A binder for this site has to cover greasy side chains while also satisfying exposed backbone groups and nearby charges, on a surface made largely of strands and loops. The target is a DUF3303 domain-containing protein from Actinomycetes, possibly just one domain of it.

Target sequence: MYVVIVAFDLKESGIDFAELRAWVHDRAADDYSRLPGMRFKAWFSDERKRLWGAVYLVESMSSFDRDKIPLLPDGATGPVGTRPTSIMFMELEAFVAGPDGMDGIEELTRQGLSMAGGLS

The starting design is a 64-residue minibinder: MEKLSEEEYRELVGIMLENIDELMEKGESFLDSDELIKILAEMFKEKGENVSEERVVELLQVLA

The two are predicted to dock like this:
């Protein structure tokens, strides 16, 4: 099991955070929620500092079904389009859930998205 | 740079993800993005794929 962290410093990019949020809401949340081997994915941002990124747990990087790999907008150009600032892969040492687990987390996010929320 | 078809994109992303697994199995537990991009481009070349660093950046968007 691996932790993946990817981050983009967008200070010199003109990309609109509203477009990134729309991409997550309209496409990515559904696509990534269906990937085999992905245990969760969480997107994060700090718009004032122009930072965007994601953190997720995967069983292995190659466990994804090739036919289910999400397509990028407009082919292969990507939603962010810039070089990532940071990308890290680390073996998971331990995992615990807090006393509330993941219950209701979707309503606490900026976009209110989850697999359960996406179905309602 | 020329656009990839959906099949080409998924094939190259699949190979890239396998290459990342190979790095992690060798004990690579942390890579910065510049070093990883360069290593992945070289690994593609070793497997007979002419994939530039710019293309690798594009493929890495799957992790965004």
């Amino acid at each position: 099991m691996y932790v993946v962290i990817v981050a983009f410093d967008l200070k010199e990019s003109g990309i609109d955070f509203a477009e990134l949020r729309a991409w997550v809401h309209d496409r990515a949340a559904d696509d990534y929620s269906r990937l085999p081997g992905m245990r969760f994915k969480a997107w994060f941002s700090d718009e004032r500092k122009r930072l965007w990124g994601a953190v997720y747990l995967v069983e292995s990087m190659s466990s994804f079904d090739r036919d289910k790999i999400p397509l990028l907008p407009d082919g292969a150009t990507g939603p962010v389009g810039t070089r990532p600032t940071s990308i890290m892969f680390m073996e998971l040492e331990a995992f615990v859930a807090g006393p509330d687990g993941m219950d209701g987390i979707e309503e606490l996010t900026r976009q209110g998205l989850s697999m359960a929320g996406g179905l309602s | 740079m020329e656009k990839l078809s959906e099949e080409e994109y998924r094939e190259l992303v699949g190979i890239m993800l396998e290459n990342i697994d190979e790095l992690m199995e060798k004990g690579e537990s942390f890579l910065d993005s510049d070093e990883l991009i360069k290593i992945l481009a070289e690994m593609f070349k070793e497997k007979g794929e002419n994939v530039s660093e710019e293309r690798v950046v594009e493929l890495l968007q799957v992790l965004a």

All structures and binding effects here are predicted by computation, and none is an experimental finding.

The binder's first helix lies along the target's loop from Ser60 to Leu72. Its second helix meets the target around Arg83 to Phe89, and its third ends near the target's Phe8, Lys41 and Trp43. Each variant is built on the current lead and compared with it, beginning with the starting design. Replacements are always in the binder, and the residues they touch belong to the target.

Take R10V+A64D first. Binder Arg10 rests against Arg66, Asp67 and Leu71 and hydrogen-bonds to the backbone of Asp67 and Ile69. The terminal Ala64 sits on Phe8, with backbone bonds to Lys41 and Trp43. The modelled interface deteriorates. Val10 reaches only Arg66, while Asp64 keeps the backbone bonds but trades Phe8 for Val80. Losing arginine's bonds and putting a charge among nonpolar groups could each be costly, and this pair cannot separate them.

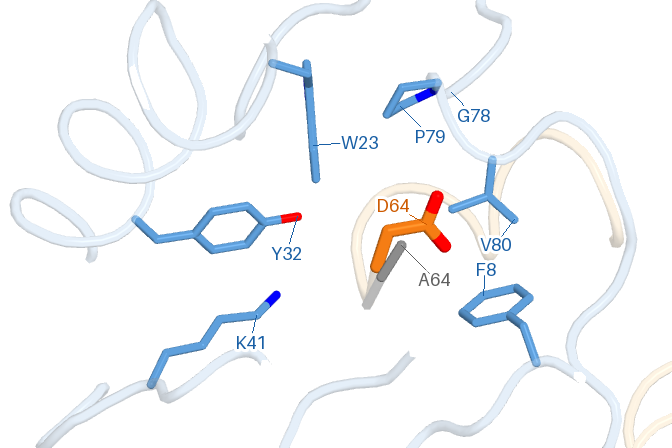
A64D, with the old side chain in gray, the new one in orange and target residues, including Phe8, Lys41 and Val80, in blue. These views use one predicted model apiece and draw its polar contacts as dashes; only those that persist from model to model count as bonds in the text.

Y9I replaces a first-helix tyrosine that lies on Leu71 and Leu72 and bonds to the Pro70 backbone. Predicted binding is about the same. Ile9 retains only Leu71, and binder Val13 loses touch with Ile69, which suggests that the tyrosine's extra reach adds little.

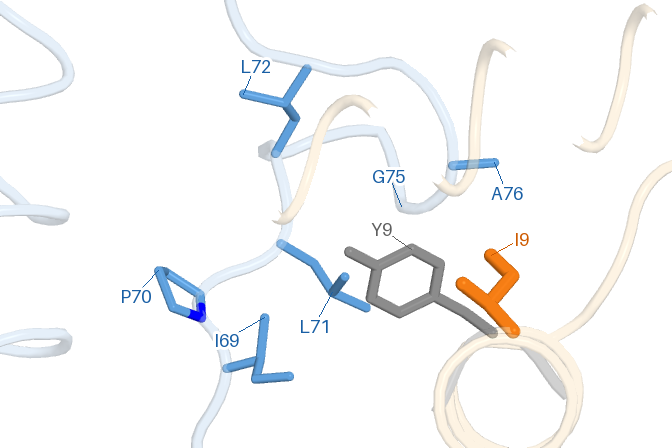
Y9I beside target Pro70, Leu71 and Leu72.

In the third helix, E58S shortens a glutamate that leans on Ala76 and Thr77. The modelled interface is essentially unchanged. Serine stays against Ala76 and bonds to its backbone, perhaps making up for the lost Thr77 contact.

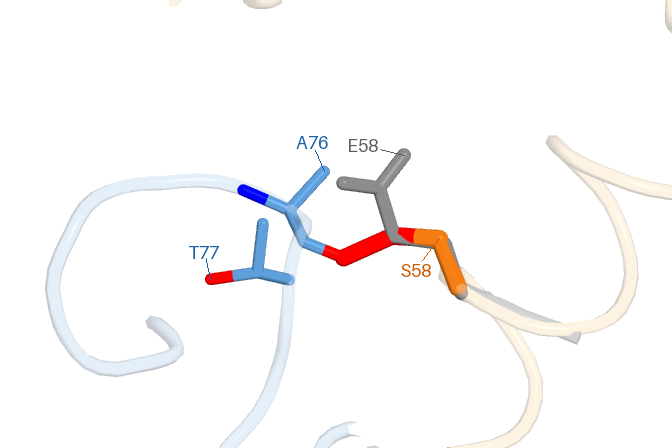
E58S with target Ala76 and Thr77.

L17V+S29R alters a first-helix leucine touching Met61 and Phe64, and a loop serine that grazes Phe89 and Met90. The complex is predicted to be about as stable as before. Val17 keeps both partners, Arg29 makes only glancing contacts, and binder Lys3 gains a salt bridge to Asp74. A smaller hydrophobic side chain seems adequate at position 17.

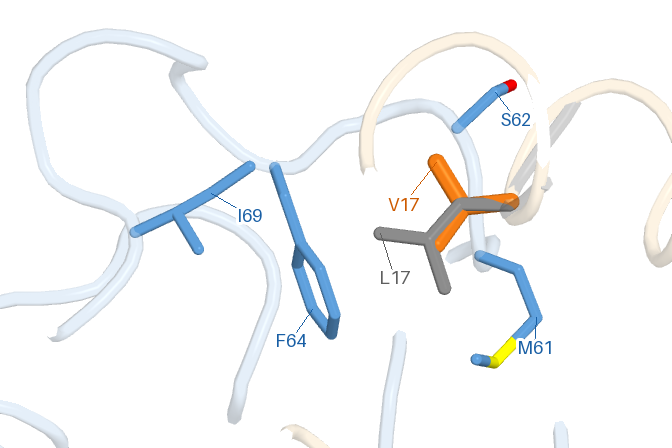
L17V near target Met61 and Phe64.

Next comes Q61N, where the binder's third-helix glutamine lies against Gly78 and bonds to the backbone of Gly81 and Thr82. Predicted binding holds steady. Asparagine preserves those bonds and adds contact with Phe8 and Val80, although binder Tyr9 and Val13 lose some contacts. Either amide apparently suits this loop.

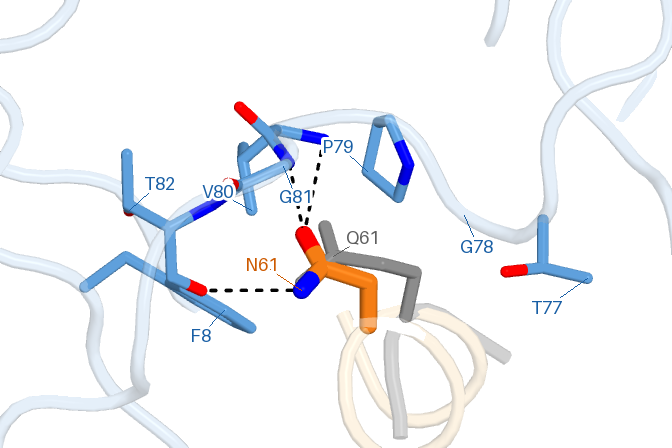
Q61N among target Phe8, Gly78, Val80, Gly81 and Thr82.

L63I changes a leucine near the binder's end that touches Tyr56, Ile87 and Phe89 and bonds to Tyr56 through its own backbone. The model shows no real difference. Ile63 keeps that bond and now sits against Met61 and Phe89, so one set of greasy contacts seems to substitute for another.

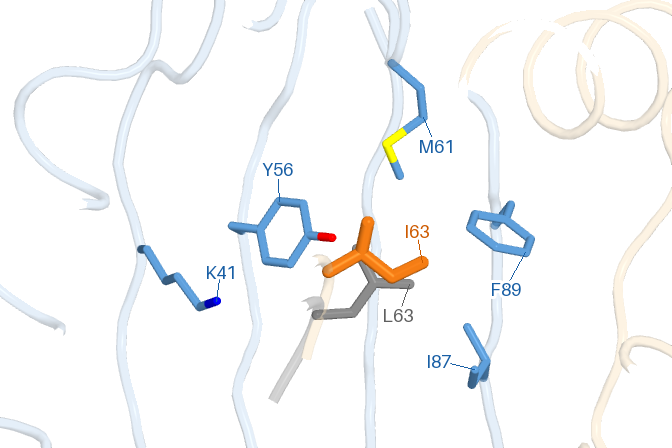
L63I with target Tyr56, Met61, Ile87 and Phe89.

E18T+E58W pairs a first-helix glutamate that just brushes Ser62 with the glutamate on Ala76 and Thr77. The modelled interface neither improves nor deteriorates. Thr18 remains peripheral, Trp58 extends to Leu72, and the salt bridge from binder Lys3 to Asp74 appears again. Since both serine and tryptophan are tolerated, position 58 probably has room to spare.

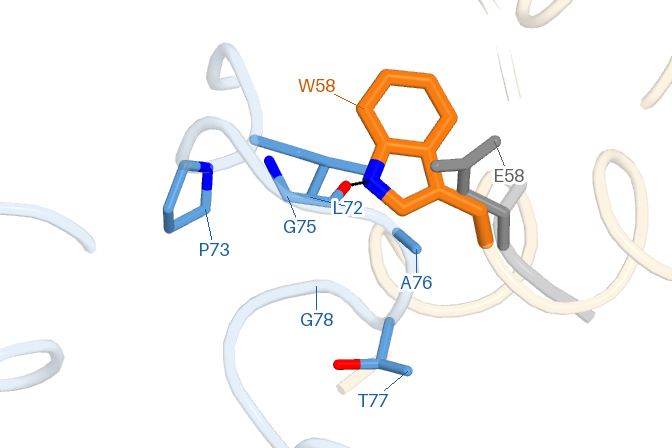
E58W beside target Leu72, Ala76 and Thr77.

In K3R+D34K, binder Lys3 has no lasting contact, whereas Asp34 in the second helix forms a salt bridge with Arg83. Predicted binding hardly moves. Arg3 skims Asp74, Lys34 puts a positive charge beside Arg83, and binder Ser33 gains a bond to that arginine. The salt bridge looks dispensable, possibly because water screens these charges.

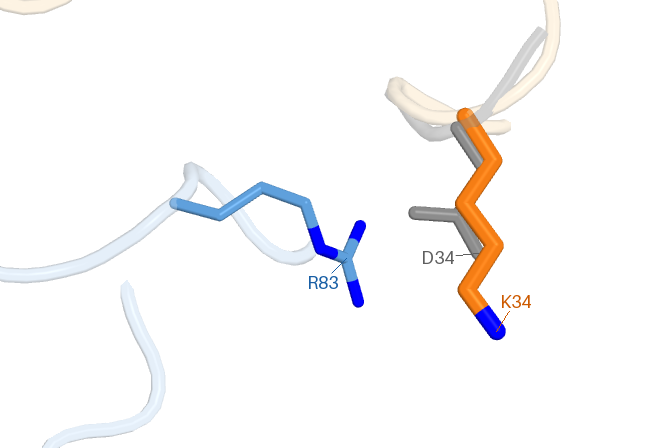
D34K next to target Arg83.

M24I replaces a first-helix methionine lying on Tyr2, Met61 and Phe89. This is predicted to strengthen binding, and the variant becomes the current lead. Ile24 touches Tyr2 and Phe89, while binder Arg10 gains contact with Ile69 and binder Glu18 with Ser62. The Tyr9 bond to the target's Pro70 is lost. A stiffer, branched side chain may seat the helix better against the aromatic patch.

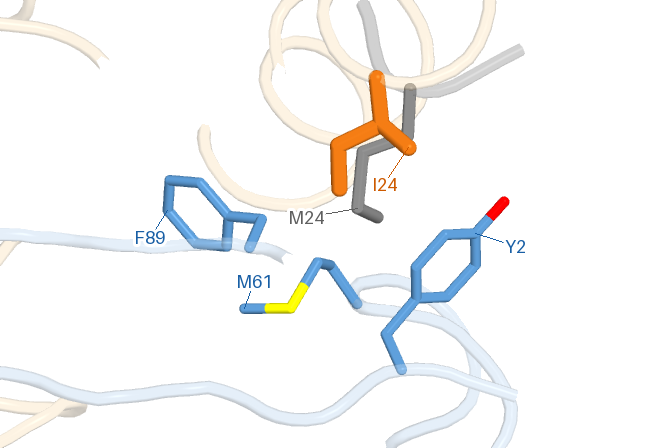
M24I against target Tyr2, Met61 and Phe89.

Y9R+E28Y changes the tyrosine on Leu71 and Leu72, along with a loop glutamate that has no regular partner. The pair is predicted to destabilize the complex. Arg9 exchanges the leucine contacts for bonds to the backbone of Leu72 and Pro73, and Tyr28 only grazes Phe89. Isoleucine was tolerated at position 9, so the loss of nonpolar cover on Leu71 is a plausible cause, though Tyr28 may share the blame.

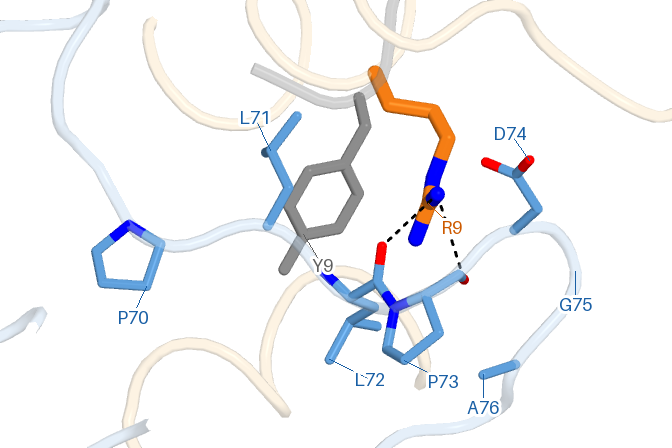
Y9R along the target loop from Pro70 to Ala76.

L31M concerns a leucine in the binder's short strand that scarcely reaches Ile87. The modelled interface stays much as it was. Methionine is equally marginal, presumably leaving little to gain or lose.

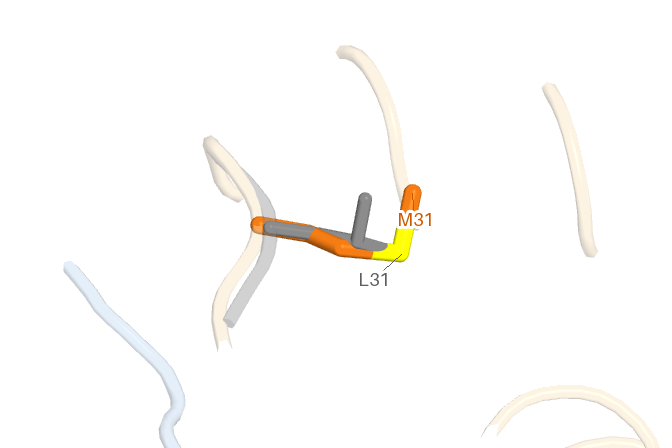
L31M, with no target residue close enough to be drawn.

With V13I+E58H, the old residues are a first-helix valine on Ile69 and the glutamate that now touches Leu72 and Thr77. The variant is predicted to weaken binding. Ile13 still meets Ile69, and His58 keeps Leu72 and bonds to the Gly75 backbone. Elsewhere, binder Arg10 loses Ile69 and binder Ser33 loses its bond to Thr85. Given the earlier tolerance at position 58, crowding by Ile13 is a reasonable but untested suspect.

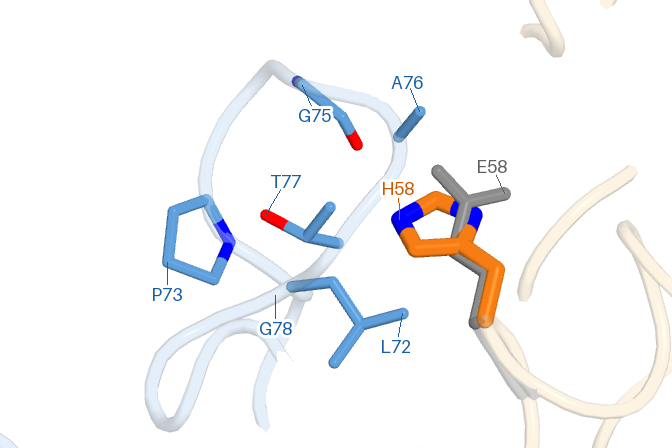
E58H near target Leu72, Gly75 and Thr77.

D32P+S33G falls where the binder's strand meets its second helix. Asp32 has no consistent contact, while Ser33 rests on Pro84 and bonds to the backbone of Pro84 and Thr85. The modelled interface improves, making this the current lead. Pro32 only brushes Thr85 and Ser86, but Gly33 pairs backbone to backbone with Thr85, as does binder Leu31 with Ile87. Binder Ser29 and Phe30 also settle on Met90 and Ser86, respectively, though Leu36 and Leu60 give up some packing. Together the replacements probably let the binder's strand lie closer along the target's, as in a shared β-sheet.

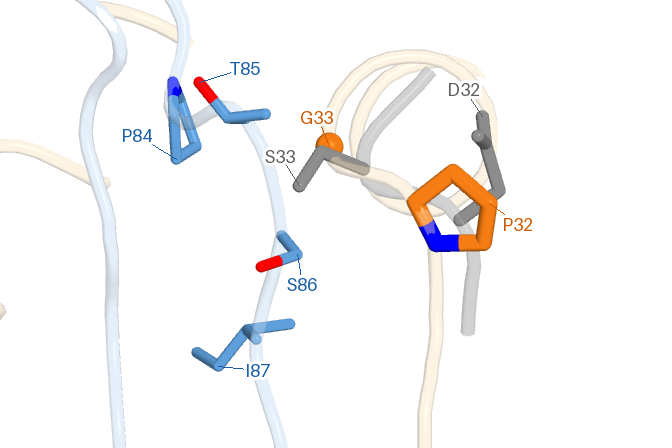
D32P+S33G alongside target Pro84, Thr85, Ser86 and Ile87.

P32V then replaces that proline, which has just a light touch on Thr85 and Ser86. Predicted stability is about level. Valine grazes Thr85 alone, implying that the proline ring is not needed to keep the earlier gain.

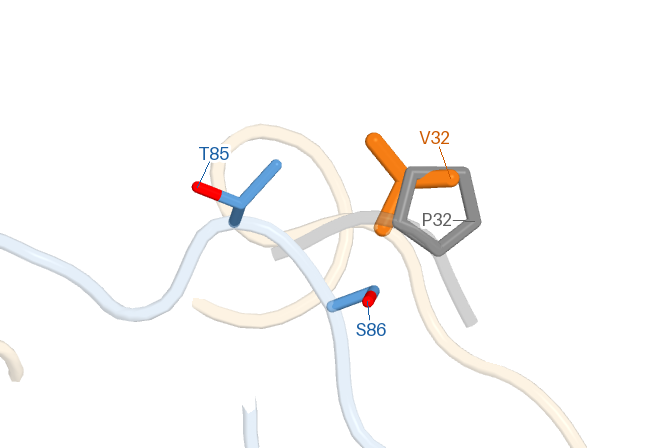
P32V by target Thr85 and Ser86.

E11A+A64N removes a first-helix glutamate now only marginally touching Arg66, and the terminal alanine on Phe8. Here the modelled interface deteriorates sharply. Ala11 stays marginal, whereas Asn64 keeps the alanine's contacts, adds Trp23 and Val80, and bonds to Trp52. Those extra contacts do not explain the loss. One possibility, consistent with the Asp64 variant, is that a larger polar group fits this aromatic pocket poorly, but neither replacement was tested alone.

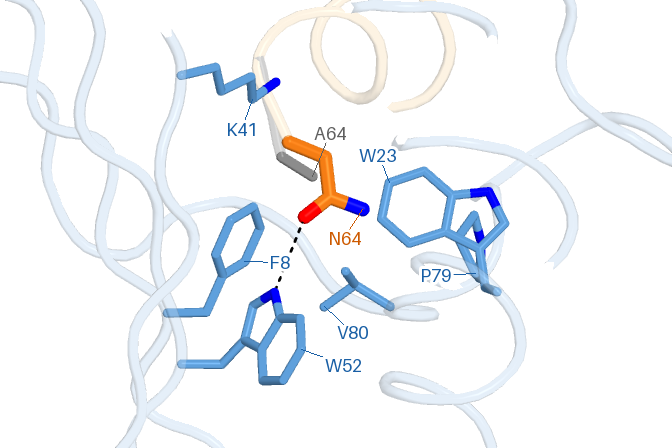
A64N among target Phe8, Trp23, Lys41, Trp52 and Val80.

I20L+L63N changes a first-helix isoleucine on Met61 and Phe89, and the leucine that lies against Tyr56 and bonds to it through the backbone. The combination is predicted to stabilize the complex and becomes the current lead. Leu20 keeps only Met61, while Asn63 touches Val6 and bonds to Tyr56 through its side chain. An amide may suit the tyrosine's hydroxyl in a way that leucine and isoleucine cannot, although repacking around Leu20 could equally be responsible.

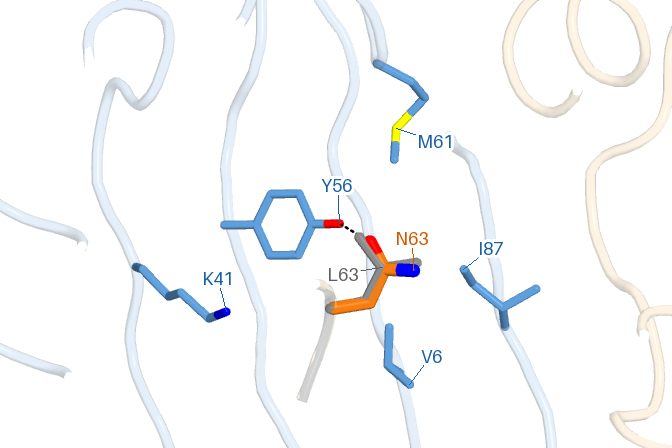
L63N with target Val6 and Tyr56.

R10V+L36F replaces the arginine that bonds to the Asp67 and Ile69 backbone and a second-helix leucine resting on Ile87. Binding is predicted to weaken greatly, and the binder can no longer be placed reliably, so its new contacts are unknown. Both variants carrying Val10 fare poorly, which points to a role for the arginine, but the bulk of Phe36 could also disrupt the fit.

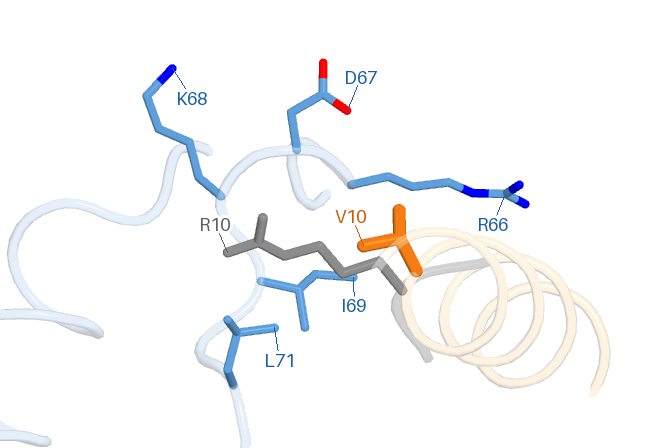
R10V, laid onto the earlier design's pose, near target Arg66, Asp67, Ile69 and Leu71.

S29L changes the loop serine, which now pairs backbone to backbone with Phe89 and touches Met90. This replacement alone is predicted to destabilize the complex severely, leaving no trustworthy bound arrangement to inspect. Arginine was tolerated here before the strand pairing formed, so size alone is an incomplete explanation. The closer fit may have made this position dependent on serine's compactness or its loop geometry.

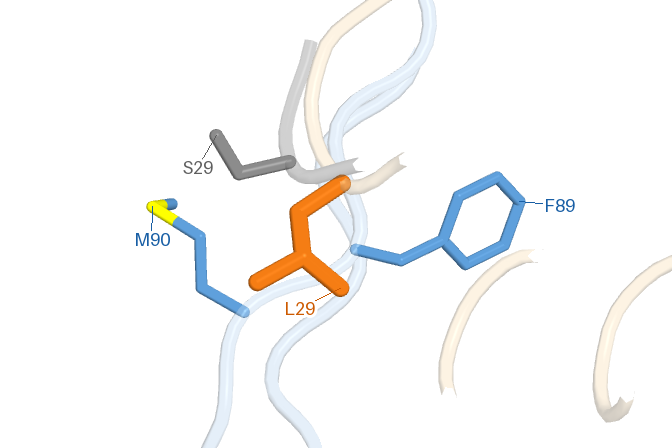
S29L beside target Phe89 and Met90.

The best design overall carries I20L+M24I+D32P+S33G+L63N. It has a confidently modelled interface and is predicted to bind far better than the start.

Final sequence: MEKLSEEEYRELVGIMLENLDELIEKGESFLPGDELIKILAEMFKEKGENVSEERVVELLQVNA

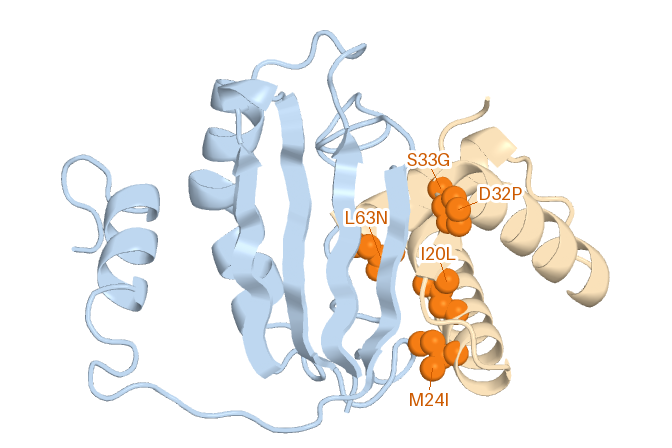
The final complex, with the target in pale blue, the binder in pale orange and side chains that differ from the start as orange spheres.

For this target, the predictions favor a binder strand that pairs with the backbone of Thr85, Ile87 and Phe89. On the binder, that means keeping Ser29 and the Gly33 arrangement, with proline or valine at 32. They also favor isoleucine at 24 against the target's Tyr2 and Phe89, and nonpolar side chains at 9, 13 and 17 over its Leu71, Ile69 and Met61.

The favored polar groups are binder Arg10, reaching the target's loop backbone, and an amide at 61. Binder Asp21 bonds to the target's Met61 and Ser62 but is never varied. Asn63 against the target's Tyr56 is supported only together with Leu20, and position 64 appears best left as alanine. Binder positions 31, 34 and 58 look comparatively forgiving.

The clearest thing to avoid is leucine at 29 once the strands are paired. Evidence from combined replacements also argues for caution with valine at 10, arginine at 9, larger residues at 13 or 36, and aspartate or asparagine at 64.